# Tuning a minibinder against an archaeal DNA-binding protein

The target is an archaeal DNA-binding protein, or possibly one domain of it.

Target sequence: MSLDPLDELLYRYRLATQHLSRSERLYSLGDWAGAVQFAQLAIENFAKALIALYEIPTWSHDPSSQLLRLMERFPEELRSMVSEIAEAAREVASEHGRSTYGEPSMRLTPAEIYTKQDAQRILNLARRIHRIIRMVFEQLNVHI

The site is a helical surface where the target's greasy Met81, Ile132 and Met135 lie among charged residues, including Arg128, Arg131, Arg134 and Glu138. A 66-residue minibinder meets it with its second and third helices.

Starting design: PSDAEFLKGLNPNVILNNLEAYDAYERYMRTKTPEDLQAFRKLYEKVYAEAKEAAGPGGDPSLVVQ

All structures and binding effects here come from computation rather than measurement. Each trial mutates the binder and is compared with the working design, the best one so far.

## Helix 3 and its neighbours

Trial 1 makes Glu26→Arg. The binder's Glu26 forms a salt bridge with target Arg134, but also sits near the like-charged target Glu138. What's the verdict on reversing its charge?

Prediction: strongly unfavourable, with much weaker binding. The model no longer places the binder with confidence. Arginine could in principle pair with Glu138, but giving up the salt bridge and facing Arg134 with another positive charge probably costs more. The starting design stays.

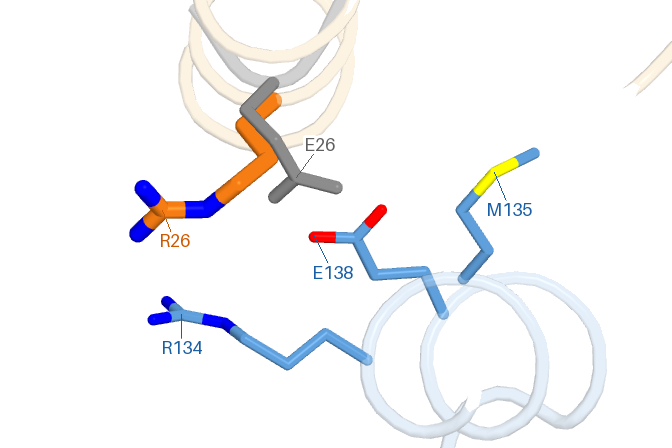
Glu26→Arg near target Arg134, Met135 and Glu138, with the old side chain gray, the new one orange and target residues blue. These views use one predicted model apiece and draw its polar contacts as dashes; the description keeps to bonds found in a majority of the models.

Trial 2 combines Tyr22→Lys + Glu26→Met. The binder's Tyr22 rests against target Arg131 and Met135, while Glu26 holds the salt bridge. Does this pair strengthen binding?

Prediction: no, binding gets weaker. No reliable bound arrangement emerges, and the pair is dropped. Lysine brings positive charge toward arginines and methionine cannot form a salt bridge, so either could be responsible.

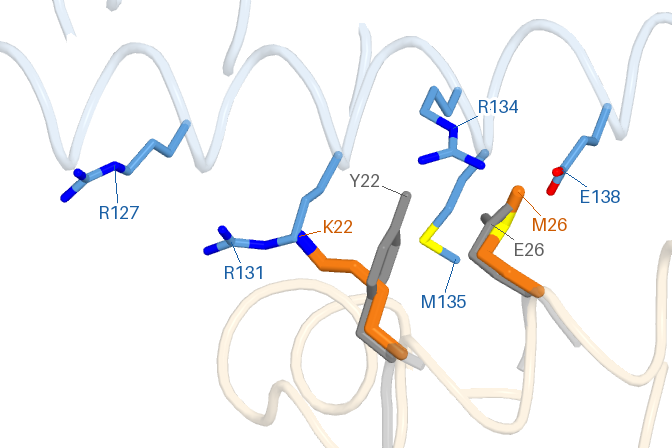
Tyr22→Lys + Glu26→Met, laid onto the earlier design's pose, near target Arg131, Arg134, Met135 and Glu138.

Trial 3 tries Tyr22→Ser alone, replacing the ring that lies on target Arg131 and Met135. True or false: this would boost the predicted affinity.

Prediction: false; affinity falls sharply. The binder's placement becomes uncertain, and Tyr22 stays. Serine keeps a hydroxyl, but is probably too short to reach the surface that tyrosine covers.

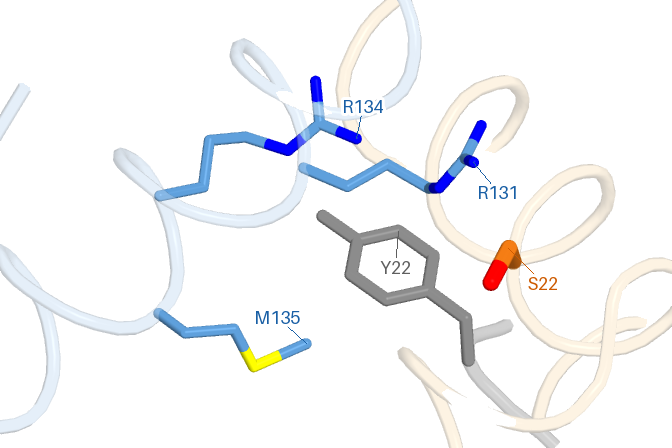
Tyr22→Ser beside target Arg131, Arg134 and Met135.

Trial 4 makes Asn17→Tyr + Leu19→Asn + Tyr22→Phe. The binder's Asn17, on helix 2, hydrogen-bonds to target Arg128, and both Leu19 and Tyr22 lean on target Arg131. What is this set likely to do to binding?

Prediction: likely diminish it greatly. With no trustworthy model of the complex, the set is discarded. It alters a hydrogen-bonding residue, makes a greasy contact polar and removes a hydroxyl, and these effects cannot be separated.

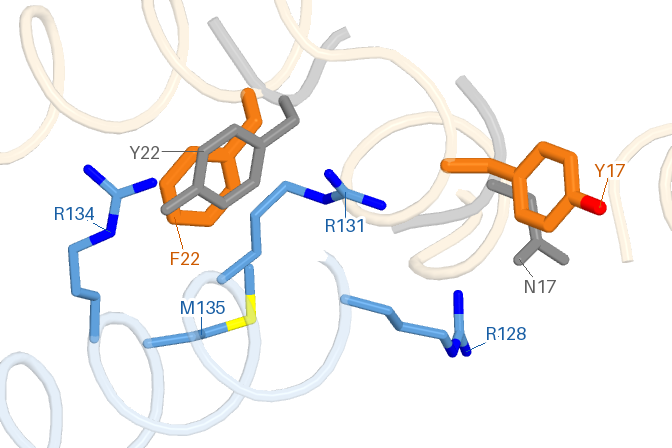
Tyr22→Phe and Asn17→Tyr near target Arg128, Arg131, Arg134 and Met135.

Trial 5 tests Tyr25→Met. The binder's Tyr25 touches target Met135 and hydrogen-bonds to target Gln139. What is the expected binding outcome?

Prediction: probably much diminished binding. The model cannot settle on a binding mode, so Tyr25 remains. Methionine is hydrophobic, but it lacks the flat ring and the hydroxyl, which together seem to suit a spot with both greasy and polar neighbours.

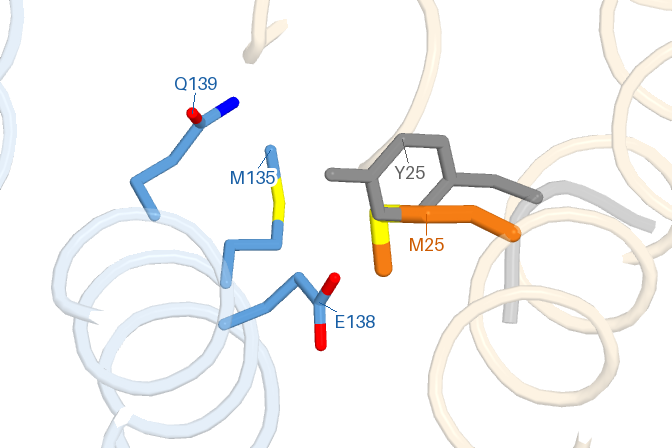
Tyr25→Met beside target Met135, Glu138 and Gln139.

Trial 6 makes Glu26→Gln, keeping the shape of target Arg134's partner while removing its charge. What's the verdict?

Prediction: unfavourable, with weaker binding. The docking is again uncertain, and Glu26 stays. Neutralising it should ease repulsion from target Glu138, so the salt bridge appears to be worth more than that relief. The loss is smaller than with arginine, as a charge-based explanation would suggest.

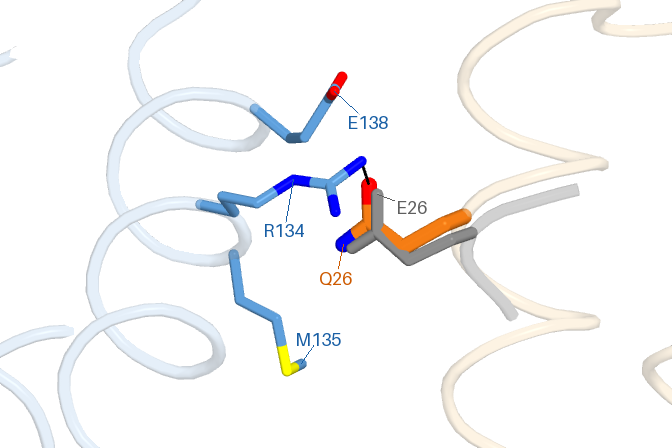
Glu26→Gln near target Arg134, Met135 and Glu138.

## Helix 2 and the target's methionines

Trial 7 pairs Ala4→Glu + Pro12→Phe. The binder's Ala4 has no lasting contact with the target, while Pro12 touches target Met81. Does the pair strengthen binding?

Prediction: yes, it strengthens binding, and this becomes the working design. Phe12 reaches target Met81, Met135 and Gln139, while Glu4 stays out of contact. The binder's Leu16 gains contact with Met81 and a backbone hydrogen bond to target Arg128, although its Asn13 loses a bond to that arginine. A broad ring against flexible methionines is the likelier source of the gain, but neither mutation is tested alone.

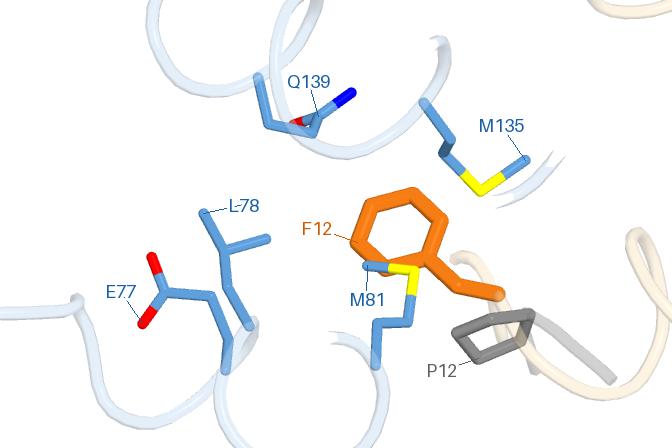
Pro12→Phe among target Glu77, Leu78, Met81, Met135 and Gln139.

Trial 8 makes Leu16→Phe + Tyr25→Met. The binder's Leu16 nestles among target Met81, Arg131, Ile132 and Met135, and Tyr25 spans target Met135 and Gln139. True or false: these mutations would raise the predicted affinity.

Prediction: false; affinity drops steeply. No dependable complex is found, and both are set aside. Phenylalanine may crowd the space leucine fills, but Tyr25→Met was very costly alone and could explain the whole result.

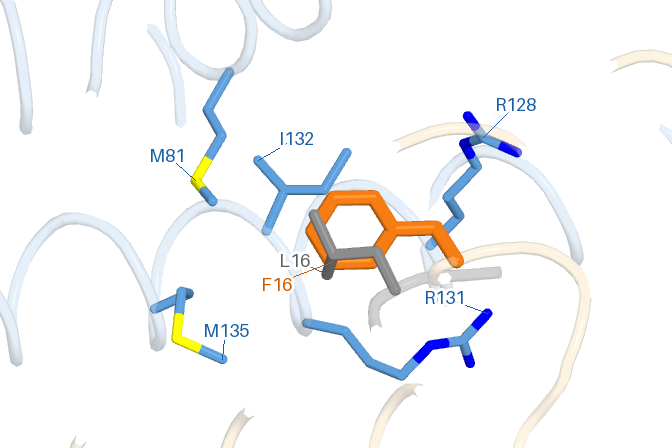
Leu16→Phe among target Met81, Arg128, Arg131, Ile132 and Met135.

Trial 9 combines Phe12→Tyr + Leu16→Phe + Tyr25→Phe. All the original residues touch target Met135, and Tyr25 also bonds to target Gln139. What is this likely to do to binding?

Prediction: likely reduce it a great deal. The binder's position is left unresolved, and the working design stands. Adding a hydroxyl at position 12, adding bulk at 16 or removing the hydroxyl at 25 could each disturb this closely shared surface.

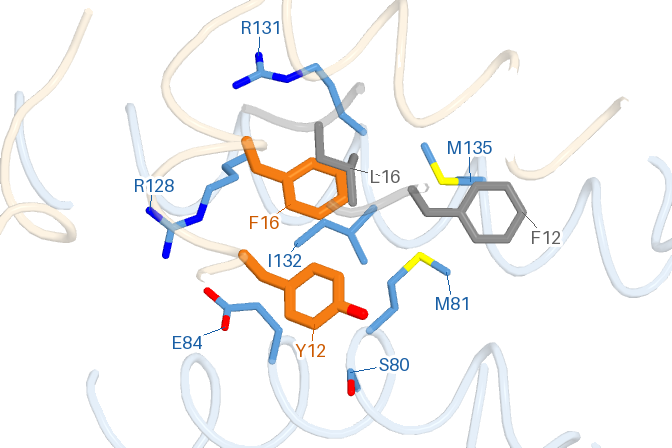
Leu16→Phe and Phe12→Tyr near target Met81, Arg131, Ile132 and Met135.

## The edge near target Ser80, and positions beyond the interface

Trial 10 makes Asn13→Tyr. In the working design, the binder's Asn13 only grazes target Ser80. What is the expected binding outcome?

Prediction: probably improved binding, and Tyr13 is carried forward. It lies against target Ser80 and Met81 and hydrogen-bonds to the Ser80 backbone and to target Glu84. The binder's Leu16 loses its backbone bond to target Arg128. Tyrosine seems to repay that by covering more surface while also satisfying polar groups at the edge of the site.

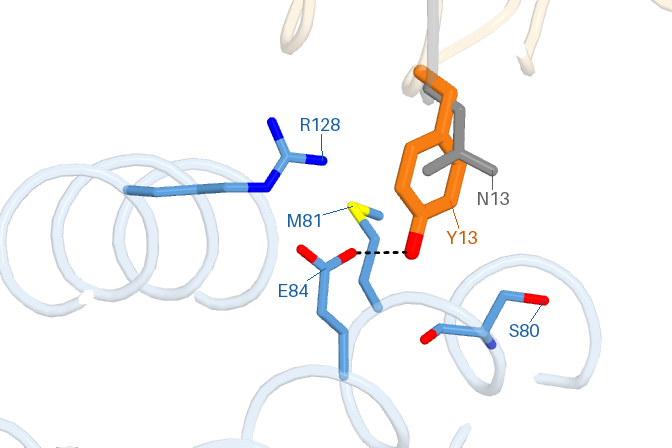
Asn13→Tyr beside target Ser80, Met81, Glu84 and Arg128.

Trial 11 tries Tyr13→Trp + Leu19→Ile + Met29→Leu. The binder's Tyr13 bonds to target Ser80 and Glu84, Leu19 touches target Arg131, and Met29 touches target Glu138. What's the verdict?

Prediction: very unfavourable, with far weaker binding, so none is kept. Trp13 bonds to Ser80 and extends to target Ile132, but no longer hydrogen-bonds to Glu84. Ile19 and Leu29 keep their predecessors' partners, while the binder's Tyr22 loses a hydrogen bond it has been making to the Arg131 backbone. The lost bonds may outweigh the wider contact, though no single mutation can be blamed.

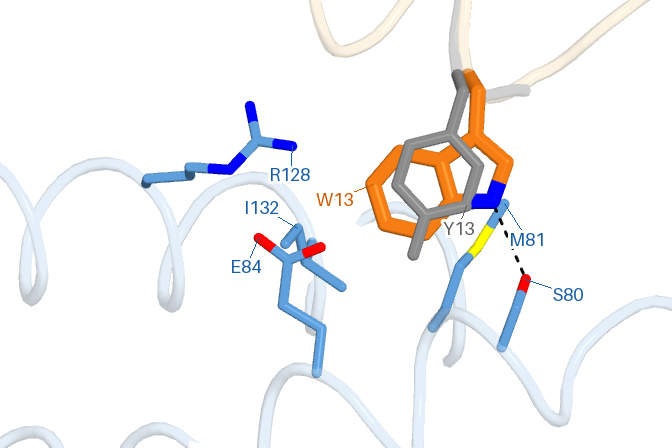
Tyr13→Trp near target Ser80, Met81, Glu84, Arg128 and Ile132.

Trial 12 makes Pro1→Gln + Ala21→Leu + Glu53→Ala, in the binder's opening loop, helix 3 and helix 4 respectively. None of these residues consistently touches the target. Does the set strengthen binding?

Prediction: yes, binding is stronger, and all three join the working design. The new residues also stay clear of the target, so contacts do not explain the gain. An effect on the binder's own fold is possible but unproven.

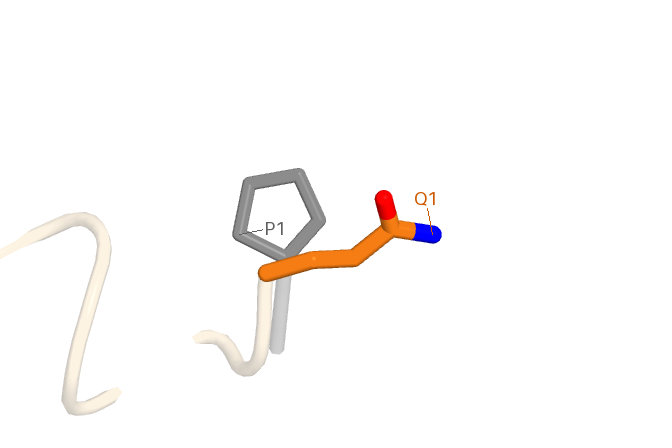
Pro1→Gln, with no target residue close enough to be drawn.

Trial 13 pairs Tyr13→Phe + Ala53→Glu. The binder's Tyr13 both packs and hydrogen-bonds near target Ser80, Met81 and Glu84, whereas Ala53 is out of contact. True or false: the pair would boost the predicted affinity.

Prediction: false; affinity goes down, and the pair is not kept. Phe13 still rests on Ser80 and Met81, but the hydrogen bonds to Ser80 and Glu84 disappear. The missing hydroxyl is a plausible cause, although restoring Glu53, which makes no contact, also undoes part of the previous trial.

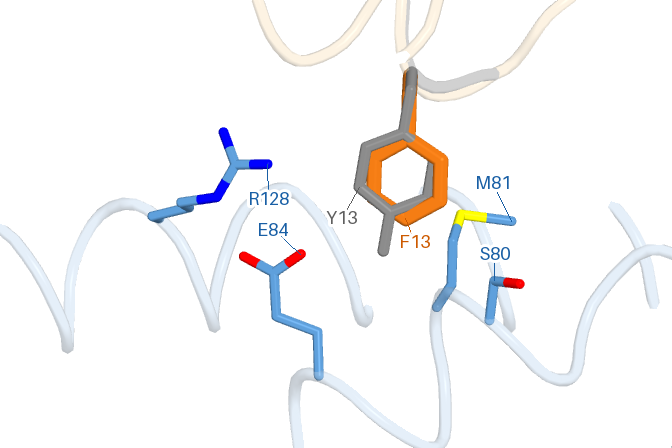
Tyr13→Phe beside target Ser80, Met81, Glu84 and Arg128.

## The polar rim of the site

Trial 14 makes Asn17→Gln + Glu26→Leu. The binder's Asn17 now just brushes target Arg128, while Glu26 lies against target Arg134 and forms the salt bridge. What is this likely to do to binding?

Prediction: likely weaken it severely. The model offers no convincing placement, and the working design is unchanged. Leucine cannot pair with arginine's charge, which fits the earlier losses at position 26, though Gln17 may contribute.

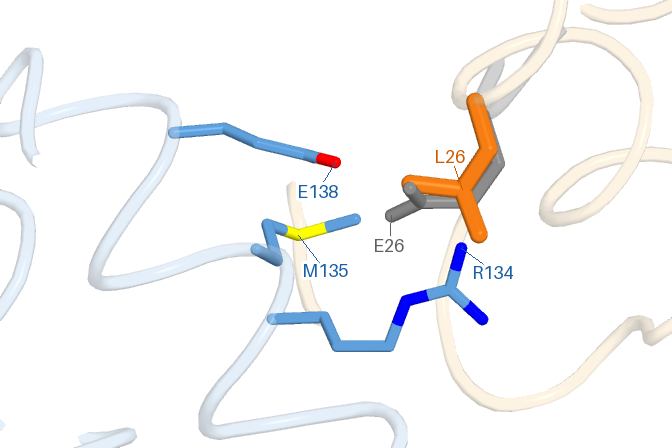
Glu26→Leu, laid onto the earlier design's pose, near target Arg134, Met135 and Glu138.

Trial 15 combines Gln1→Met + Tyr13→Gln + Ala49→Pro. Of the original binder residues, only Tyr13 holds the target, at Ser80, Met81 and Glu84. What is the expected binding outcome?

Prediction: probably diminished binding, so the set is dropped. Gln13 hydrogen-bonds to target Glu84 and Arg128 but gives up Ser80 and Met81, suggesting that polar bonds alone do not replace the ring. Met1 and Pro49 make no contact, although proline could disrupt helix 4.

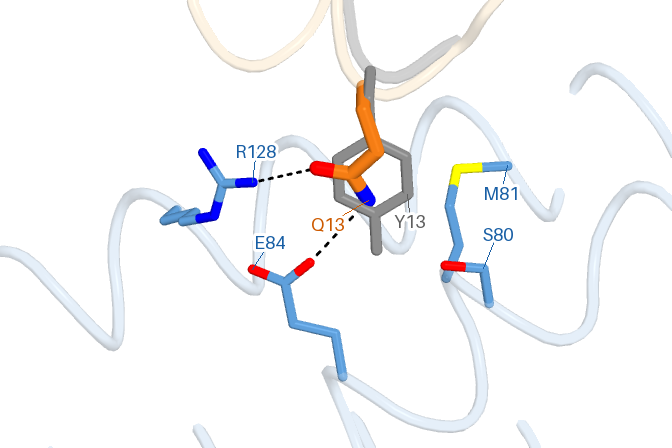
Tyr13→Gln near target Ser80, Met81, Glu84 and Arg128.

Trial 16 tries Tyr22→Phe + Glu45→Leu + Gly59→Asp. The binder's Tyr22 covers target Arg131 and Met135 and hydrogen-bonds to the Arg131 backbone; Glu45 and Gly59 have no steady target partner. What's the verdict?

Prediction: strongly unfavourable, with much weaker binding, and nothing is kept. Phe22 retains the packing and adds target Arg134, and the binder's Tyr13 gains a bond to the target's Met81 backbone. The bond to Arg131 is gone, however, which hints that the hydroxyl matters. Leu45 and Asp59 remain out of contact but could affect the fold.

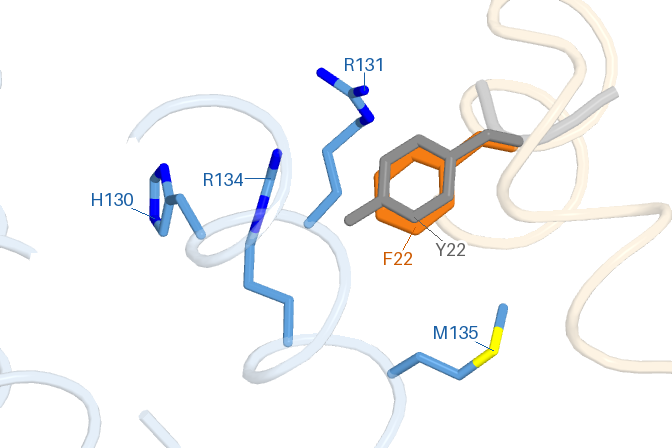
Tyr22→Phe beside target His130, Arg131, Arg134 and Met135.

Trial 17 makes Tyr13→Gln + Arg27→Gln + Pro34→Glu. The binder's Tyr13 engages target Ser80, Met81 and Glu84, while Arg27 and Pro34 make no regular contact. Does this set strengthen binding?

Prediction: no, binding gets weaker, and the working design stands. Gln13 again bonds to target Glu84 and Arg128 without the ring's packing. The binder's Leu16 regains its backbone bond to Arg128, but Phe12 loses contact with target Leu78, and Glu26 its packing on target Arg134. A second loss with different accompanying mutations points toward Gln13 as the cause.

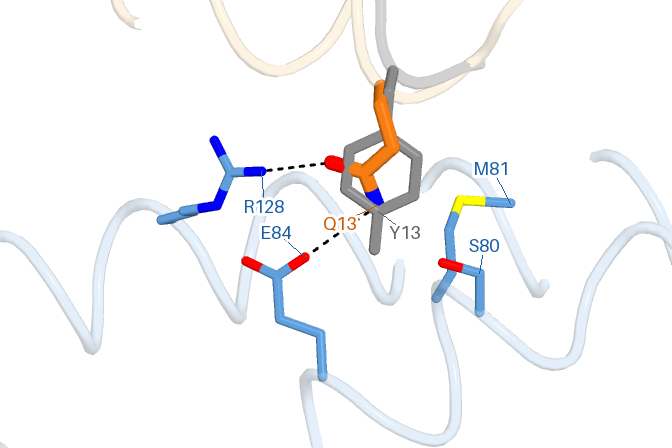
Tyr13→Gln beside target Ser80, Met81, Glu84 and Arg128.

## What this target wants from a binder

The best design comes from trial 12 and carries Pro1→Gln + Ala4→Glu + Pro12→Phe + Asn13→Tyr + Ala21→Leu + Glu53→Ala. It is predicted to bind far better than the starting design, with a confidently modelled interface.

Final design: QSDEEFLKGLNFYVILNNLELYDAYERYMRTKTPEDLQAFRKLYEKVYAEAKAAAGPGGDPSLVVQ

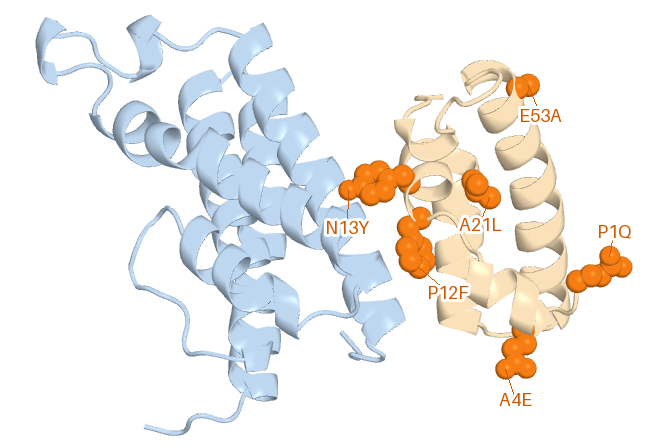
The final complex, with the target pale blue, the binder pale orange and side chains that differ from the start shown as orange spheres.

The predictions favor a hydrophobic centre, with the binder's Phe12, Ile15 and Leu16 covering target Met135, and Phe12 and Leu16 also reaching target Met81. The binder's Leu19 and Met29 add packing on target Arg131 and Glu138. None of these positions is mutated alone, so their exact requirements are less certain.

Around that centre, the predictions favor tyrosines that both pack and hydrogen-bond: binder position 13 toward target Ser80 and Glu84, position 22 toward the target's Arg131 backbone, and position 25 toward target Gln139. They also favor a negative charge at binder position 26 facing target Arg134, despite the nearby Glu138.

The clearest things to avoid are neutralising or reversing that charge and replacing the rings at 22 or 25 with non-aromatic side chains. Trials with combined mutations also argue, less firmly, against stripping the tyrosine hydroxyls, enlarging Leu16, or putting glutamine or tryptophan at position 13.